Researcher: Which surface does this nanobody cover on its target, a putative aspartyl protease from Armatimonas?

The target sequence is MTALRLESGLLFVSLKLRFAGREEMVYGALLDTGSASTVITAHVADRLGIEPASTDSLRRLQGIGGAEWVYTKQIESLQVGLLFLNLPEIEVSGSDYGFGIEAILGTDFLLSVGAVLDLRNLTISAL

The starting nanobody is DVQLQASGGGSVQAGGSLRLSCVASQNISSMLFLGWYRQVPGSQRERVALIFVEYITYAGSVEGRFTISRDNAKNSIYLQMNNLKPEDSAVYYCRAFSDSAYWGQGTQVTVSS

Folding the sequences together gives this model.
Amino acid sequence: MTALRLESGLLFVSLKLRFAGREEMVYGALLDTGSASTVITAHVADRLGIEPASTDSLRRLQGIGGAEWVYTKQIESLQVGLLFLNLPEIEVSGSDYGFGIEAILGTDFLLSVGAVLDLRNLTISAL
Amino acid sequence: DVQLQASGGGSVQAGGSLRLSCVASQNISSMLFLGWYRQVPGSQRERVALIFVEYITYAGSVEGRFTISRDNAKNSIYLQMNNLKPEDSAVYYCRAFSDSAYWGQGTQVTVSS
């Protein structure tokens, strides 16, 4: 069971990411059930030593606020409290989402781990 | 098909500065990744600096000393190298990529102690 933080009507969670022997905590992850994919900013990727390669897949994400380009990377793990994915594919954005947002936690993760969101108590857990 | 022409290398004493330039044969404003890489004999090319959309990143060994920039009007990418060290001696390559990837020819930088 992991606490969600409510800030200005938005839900935030802490992520733990591992890549190439590095581990980073990301506290500014927006929990977004409206996003199909999990995205980190290029700044977070840089801290993990993630580098774009010409062989990485490129995707254009289309949203209400416009389009952005991301590249994909397989990382060692993505974890929220006890919720854990091994070797997930994530997306890296070169865009700045604004102050406080360093990642977007999408339904690719939430569905894969069987997450339960308790908005009354502001928690995320597994079944 | 994009051709990249790198220049500005040379010999300099430690503590000195150099500015590398890279001119593209075509418009680079739509390229997602623009960067500088370097290689010493017997090693793989390593990233020195990279522009990805709005984000700029540097190798830890050059951060604070090197600055990458672009000038879309001149189809050019630059690397300002300050406080150069002998460890910075290498062949420097510019690179542009999105769906396709392009390398410039190298320009030699030699830093004497």

Modeller: It covers a short helix carrying Ala42, His43 and Asp46, the loop from Gly49 to Ser57, strand residues including Leu58, Trp69 and Tyr71, and the stretch from Val92 to Asp96. Numbering runs sequentially along each chain, not by an antibody scheme. All structures and binding effects here come from prediction, not laboratory measurement.

Researcher: The first step mutates phenylalanine 97 to tryptophan in the binder's CDR3, where the ring rests against the target's Ser54. What happens?

Modeller: It is predicted to boost binding, so Trp97 enters the baseline. The indole keeps Ser54 and also reaches the target's Pro52 and Ala53, probably helping by covering more of that loop.

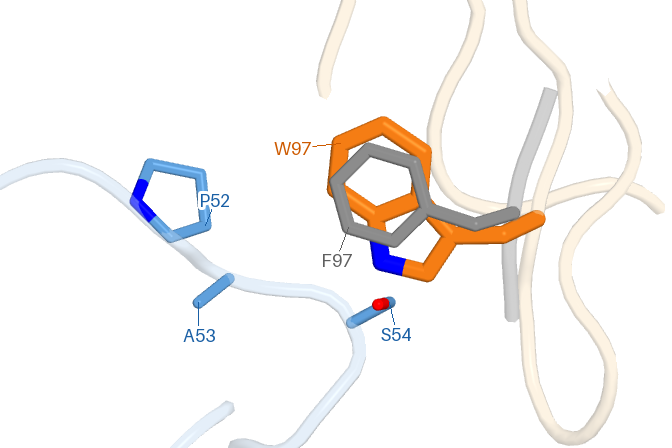
Phenylalanine 97 to tryptophan near Pro52, Ala53 and Ser54, with the old side chain gray, the new one orange and target residues blue. In every panel, a dashed line is a polar contact in that particular model; the discussion ignores those that don't recur across predictions.

Researcher: Leu50 in CDR2 touches the target's Pro52. What about leucine 50 to phenylalanine?

Modeller: The calculation strongly disfavors it. The ring still meets Pro52, but the binder's Arg95 loses its hydrogen bond to the target's Ser54. The extra bulk may disturb how the loop sits.

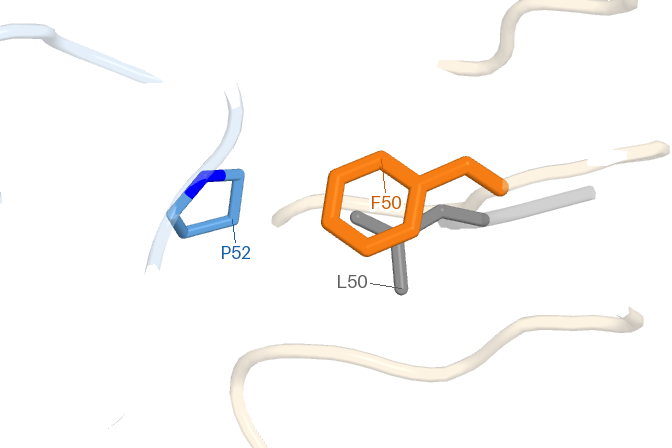
Leucine 50 to phenylalanine beside the target's Pro52.

Researcher: And phenylalanine 52 to lysine? That CDR2 ring lies against the target's Tyr71, Val92, Ser93 and Gly94.

Modeller: The predicted effect is strongly negative, and the binder can no longer be placed reliably. A flexible, charged chain is probably a poor substitute for a flat ring on this largely nonpolar patch.

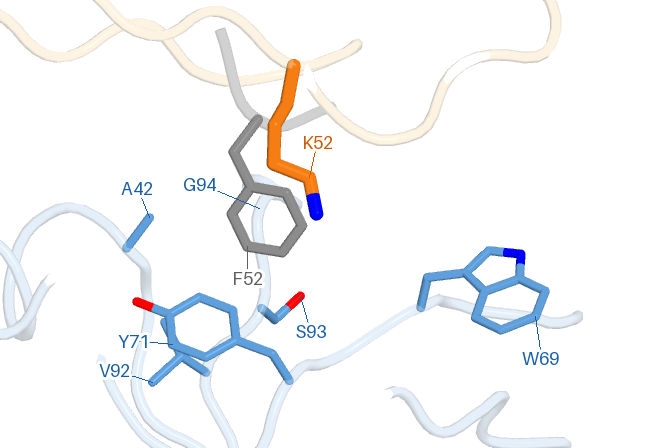
Phenylalanine 52 to lysine, overlaid on the earlier pose, with the target's Ala42, Trp69, Tyr71 and Val92 to Gly94.

Researcher: Asp99 in CDR3 only grazes the target's Leu58. How does aspartate 99 to serine fare?

Modeller: Predicted binding is about the same, and the baseline stays. Serine grazes Leu58 too, while the binder's Phe52 picks up the target's Ala42. The charge seems dispensable here.

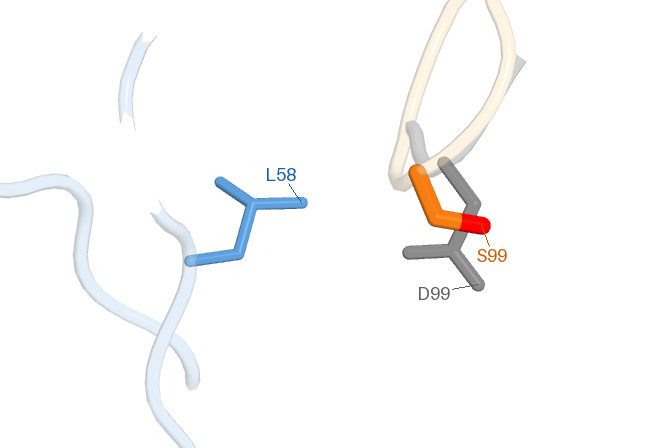
Aspartate 99 to serine near the target's Leu58.

Researcher: Its neighbor Ser98 also brushes the target's Leu58. What does serine 98 to aspartate do?

Modeller: The predicted effect is neutral, so Ser98 remains. The contact stays marginal, and the binder's Phe52 again gains the target's Ala42. This position probably lies too near the rim for an added charge to matter.

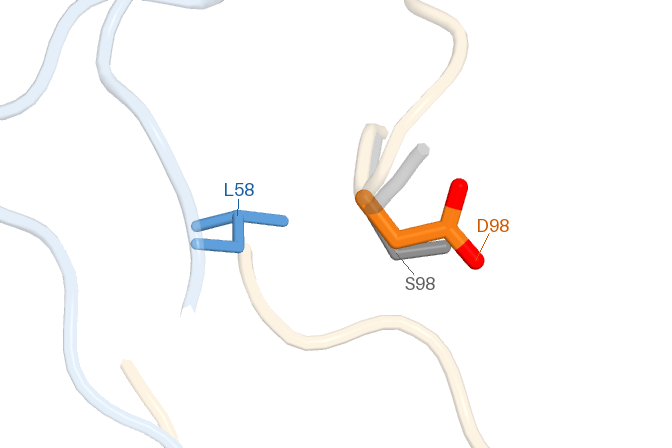
Serine 98 to aspartate near the target's Leu58.

Researcher: In CDR1, Leu32 sits against the target's Leu58 and Trp69. Suppose we change leucine 32 to tryptophan.

Modeller: That is predicted to diminish binding sharply. Tryptophan keeps both partners and Phe52 gains the target's Ala42, but the binder's Phe33 loses Leu58, while its Arg95 and Trp97 both lose the target's Ser54. The large ring may push neighboring side chains away from the surface.

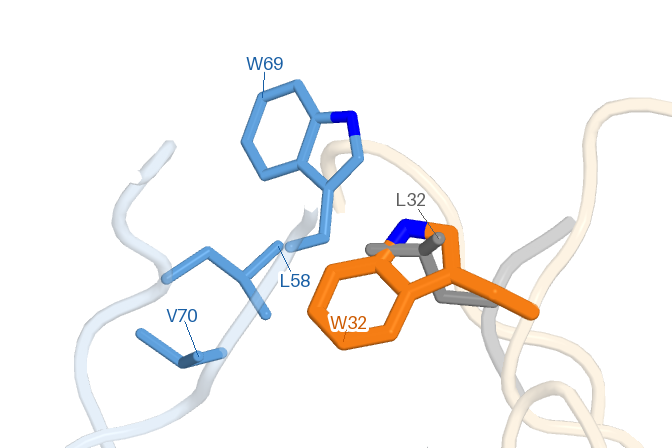
Leucine 32 to tryptophan among the target's Leu58, Trp69 and Val70.

Researcher: What about leucine 32 to proline, at that same contact with Leu58 and Trp69?

Modeller: The calculation has no real preference, so leucine stays. Proline keeps only Trp69, which the binder's Phe52 and Val53 now touch as well, and the binder's Thr57 loses its hydrogen bond to the target's Asp46. Position 32 appears to tolerate a compact residue better than a bulky one.

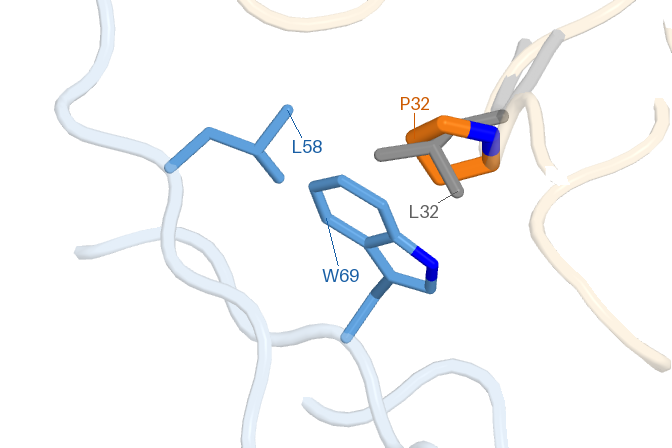
Leucine 32 to proline beside the target's Leu58 and Trp69.

Researcher: Arg95 in CDR3 hydrogen-bonds to the target's Ser54. How does arginine 95 to glutamine compare?

Modeller: It is disfavored by the calculation. Glutamine makes no lasting contact, and the binder's Phe33 loses the target's Leu58, although Phe52 gains Ala42. The shorter side chain probably cannot reach the loop.

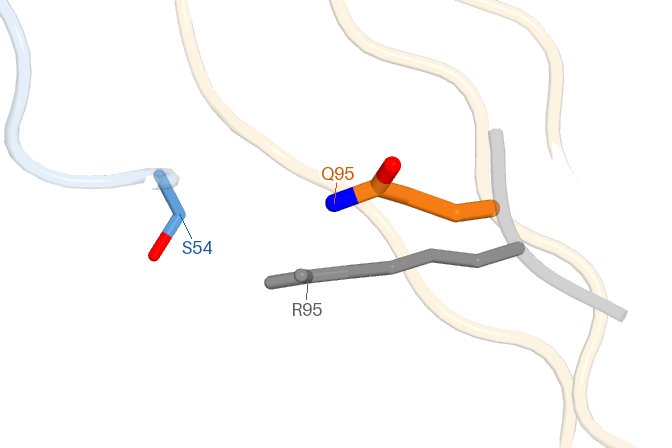
Arginine 95 to glutamine near the target's Ser54.

Researcher: Next is tyrosine 55 to aspartate in CDR2. The tyrosine touches the target's Ala42, His43, Asp46 and Gly94, and hydrogen-bonds to Asp46.

Modeller: The predicted effect is large and negative. Aspartate retains only Gly94, and the pose shifts. The binder's Phe52 trades the target's Val92 for Val70, and Val53 gains Trp69. Hydrogen bonds from the binder's Glu54 and Thr57, to the target's Asp96 backbone and Asp46 respectively, disappear. Removing the ring uncovers the helix, and the new negative charge may be repelled by Asp46.

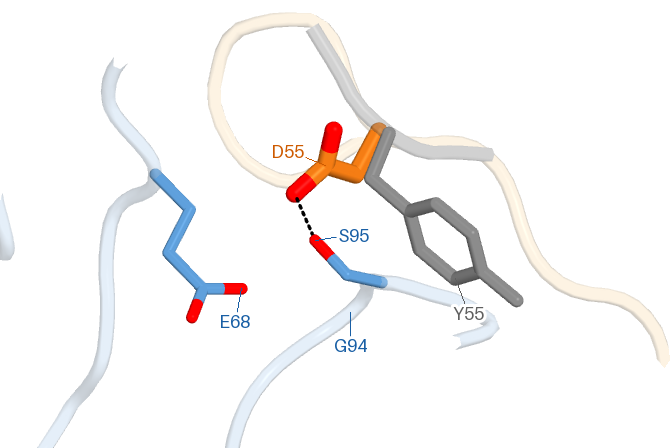
Tyrosine 55 to aspartate, with the old binder overlaid on the new pose, near the target's Glu68, Gly94 and Ser95.

Researcher: Thr57 in CDR2 also hydrogen-bonds to the target's Asp46. What comes of threonine 57 to alanine?

Modeller: It is predicted to diminish binding greatly. Alanine hardly reaches Asp46. The binder's Phe33, Leu50 and Arg95 lose the target's Leu58, Pro52 and Ser54 respectively, while Phe52 gains Ala42 and Trp97 gains Leu58. The missing hydrogen bond is an incomplete explanation, since the Pro32 variant loses it without a predicted penalty.

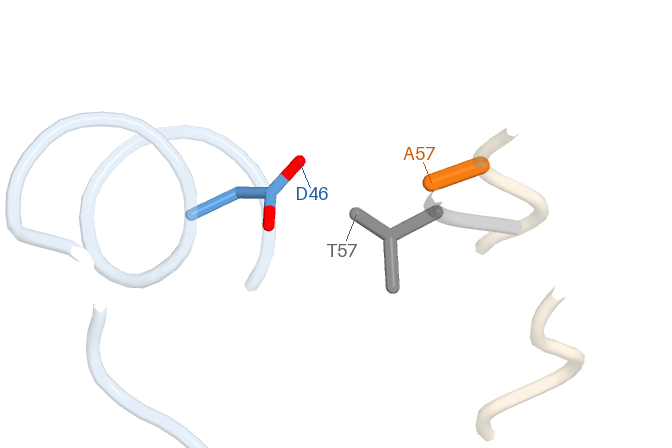
Threonine 57 to alanine beside the target's Asp46.

Researcher: Phe33 in CDR1 contacts the target's Pro52, Leu58 and Tyr71. And phenylalanine 33 to tyrosine?

Modeller: The calculation favors it, and Tyr33 joins Trp97 in the baseline. The ring keeps Pro52 and Tyr71, gives up Leu58, and hydrogen-bonds to the target's Glu51, as the binder's framework Tyr37 now does too. The binder's Phe52 gains Val70, but Leu50 leaves Pro52, and the Glu54 bond to Asp96 and Thr57 bond to Asp46 go. Supplying hydroxyls to the Glu51 carboxylate plausibly outweighs those losses.

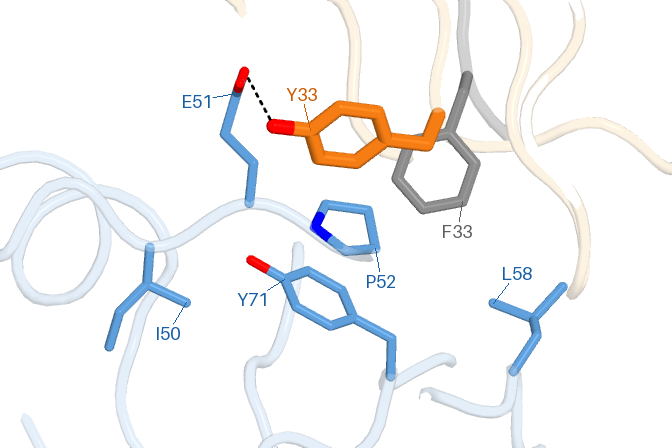
Phenylalanine 33 to tyrosine among the target's Ile50, Glu51, Pro52, Leu58 and Tyr71.

Researcher: The binder's Phe52 now spans the target's Val70, Tyr71, Val92, Ser93 and Gly94. What about phenylalanine 52 to glutamine?

Modeller: Strongly disfavored by the calculation, with no dependable placement of the binder. Glutamine is uncharged, so lysine's charge is probably not the whole problem. Both lack the broad nonpolar face.

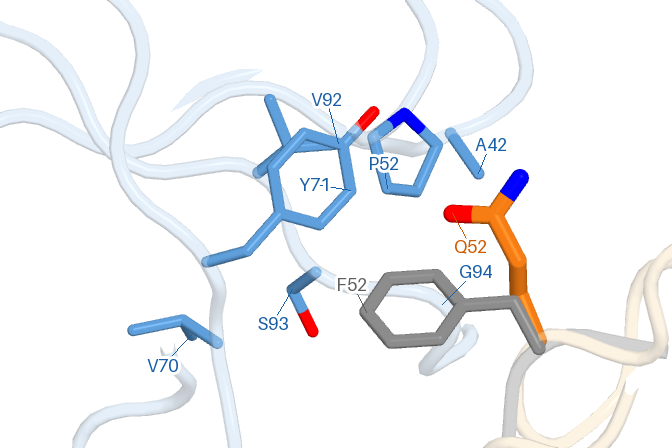
Phenylalanine 52 to glutamine near the target's Ala42, Pro52, Val70, Tyr71 and Val92 to Gly94.

Researcher: Consider tyrosine 33 to asparagine, replacing the residue that bonds to the target's Glu51 and rests on Pro52 and Tyr71.

Modeller: The predicted effect is heavily negative, and the binding pose becomes uncertain. Asparagine can donate hydrogen bonds, but it is short and lacks the ring shared by phenylalanine and tyrosine, which suggests that ring is central.

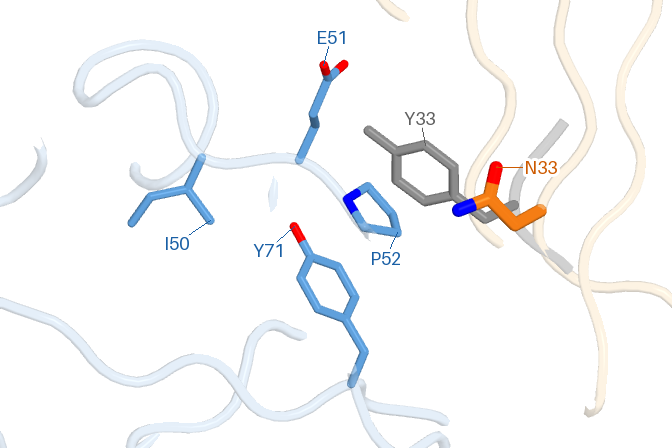
Tyrosine 33 to asparagine among the target's Ile50, Glu51, Pro52 and Tyr71.

Researcher: In this baseline, the binder's Asp99 hydrogen-bonds to the backbone of the target's Leu58. What does aspartate 99 to glycine do?

Modeller: Predicted binding hardly changes, and Asp99 is kept. Glycine only skims the target's Ala53, Ser54 and Asp56. The lost bond seems to contribute little, perhaps because water can replace it.

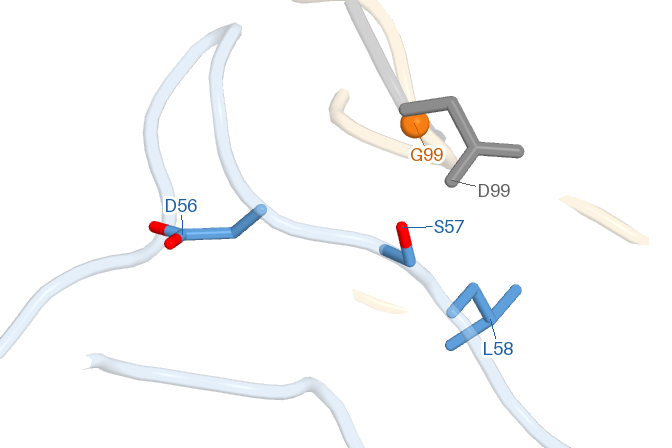
Aspartate 99 to glycine near the target's Asp56, Ser57 and Leu58.

Researcher: How about phenylalanine 52 to valine, where the ring covers the target's Val70, Tyr71 and Val92 to Gly94?

Modeller: It is predicted to diminish binding severely. Valine touches just Ala42 and Gly94. The binder's Leu32 gains the target's Leu58 and Val70, Tyr33 leans on Glu51 but leaves Tyr71, and Tyr37 no longer rests against Glu51. Being nonpolar appears insufficient, as all three replacements lack the ring's size and shape.

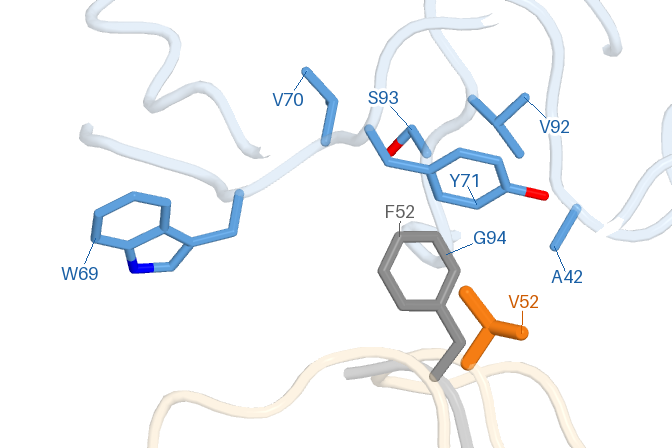
Phenylalanine 52 to valine near the target's Ala42, Trp69 to Tyr71 and Val92 to Gly94.

Researcher: The binder's Thr57 now only brushes the target's Asp46. What happens with threonine 57 to glycine?

Modeller: The predicted effect is positive, and Gly57 enters the baseline. It too hardly touches Asp46. The binder's framework Arg47 gains a hydrogen bond to the target's Ile50 backbone, Leu32 gains Leu58, and Phe52 loses Val92. Tyr33 now rests against Glu51 without bonding to it. Glycine may let the backbone settle differently, but the contacts do not explain the contrast with alanine, which replaces a still-bonded threonine in a different baseline.

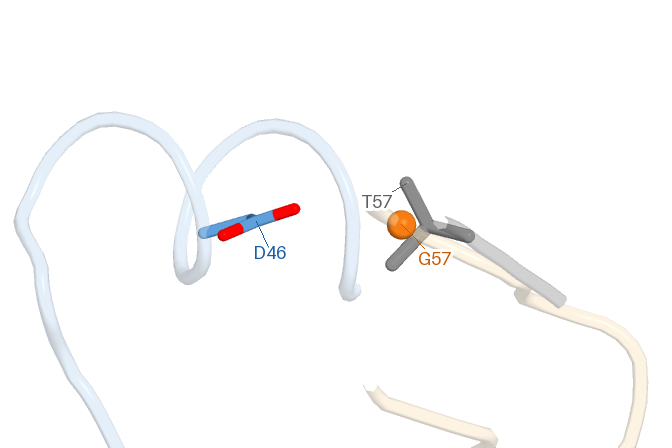
Threonine 57 to glycine beside the target's Asp46.

Researcher: Which design comes out best overall?

Modeller: The one carrying Tyr33, Gly57 and Trp97. It is predicted to bind far better than the starting nanobody, with a confidently modelled interface.

Its sequence is DVQLQASGGGSVQAGGSLRLSCVASQNISSMLYLGWYRQVPGSQRERVALIFVEYIGYAGSVEGRFTISRDNAKNSIYLQMNNLKPEDSAVYYCRAWSDSAYWGQGTQVTVSS

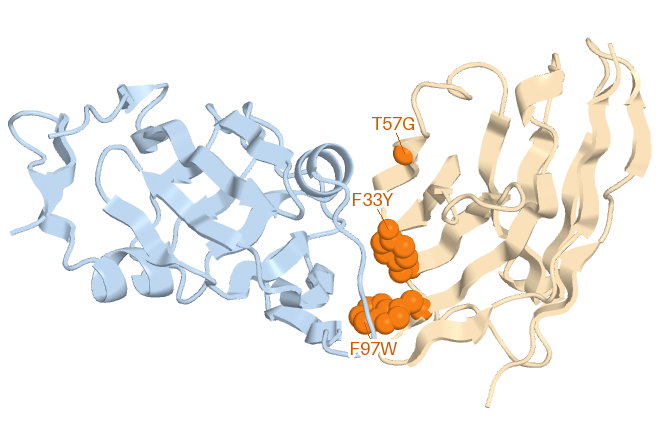
The whole final complex, with the target pale blue, the binder pale orange and side chains that differ from the start as orange spheres.

Researcher: So what does this target want from a binder?

Modeller: The predictions favor aromatic rings at four binder positions: Tyr33 against the target's Glu51, Pro52 and Tyr71; Phe52 across Val70, Tyr71, Ser93 and Gly94; Tyr55 on the helix, bonding to Asp46; and Trp97 along the loop from Pro52 to Leu58.

Polar contacts surround them, although only Arg95 among these partners is varied. It reaches the target's Pro52 backbone in the best design, while the binder's Arg47 forms salt bridges with Asp46 and Glu51, Tyr37 bonds to Glu51, and the Glu54 backbone pairs with Gly94.

Binder positions 98 and 99 tolerate the small or acidic replacements tried, and glycine is favored at 57 alongside Tyr33, though alanine is disfavored alongside Phe33. The predictions argue against bulky rings at 32 and 50, a shorter residue at 95, and removing the rings at 33, 52 or 55.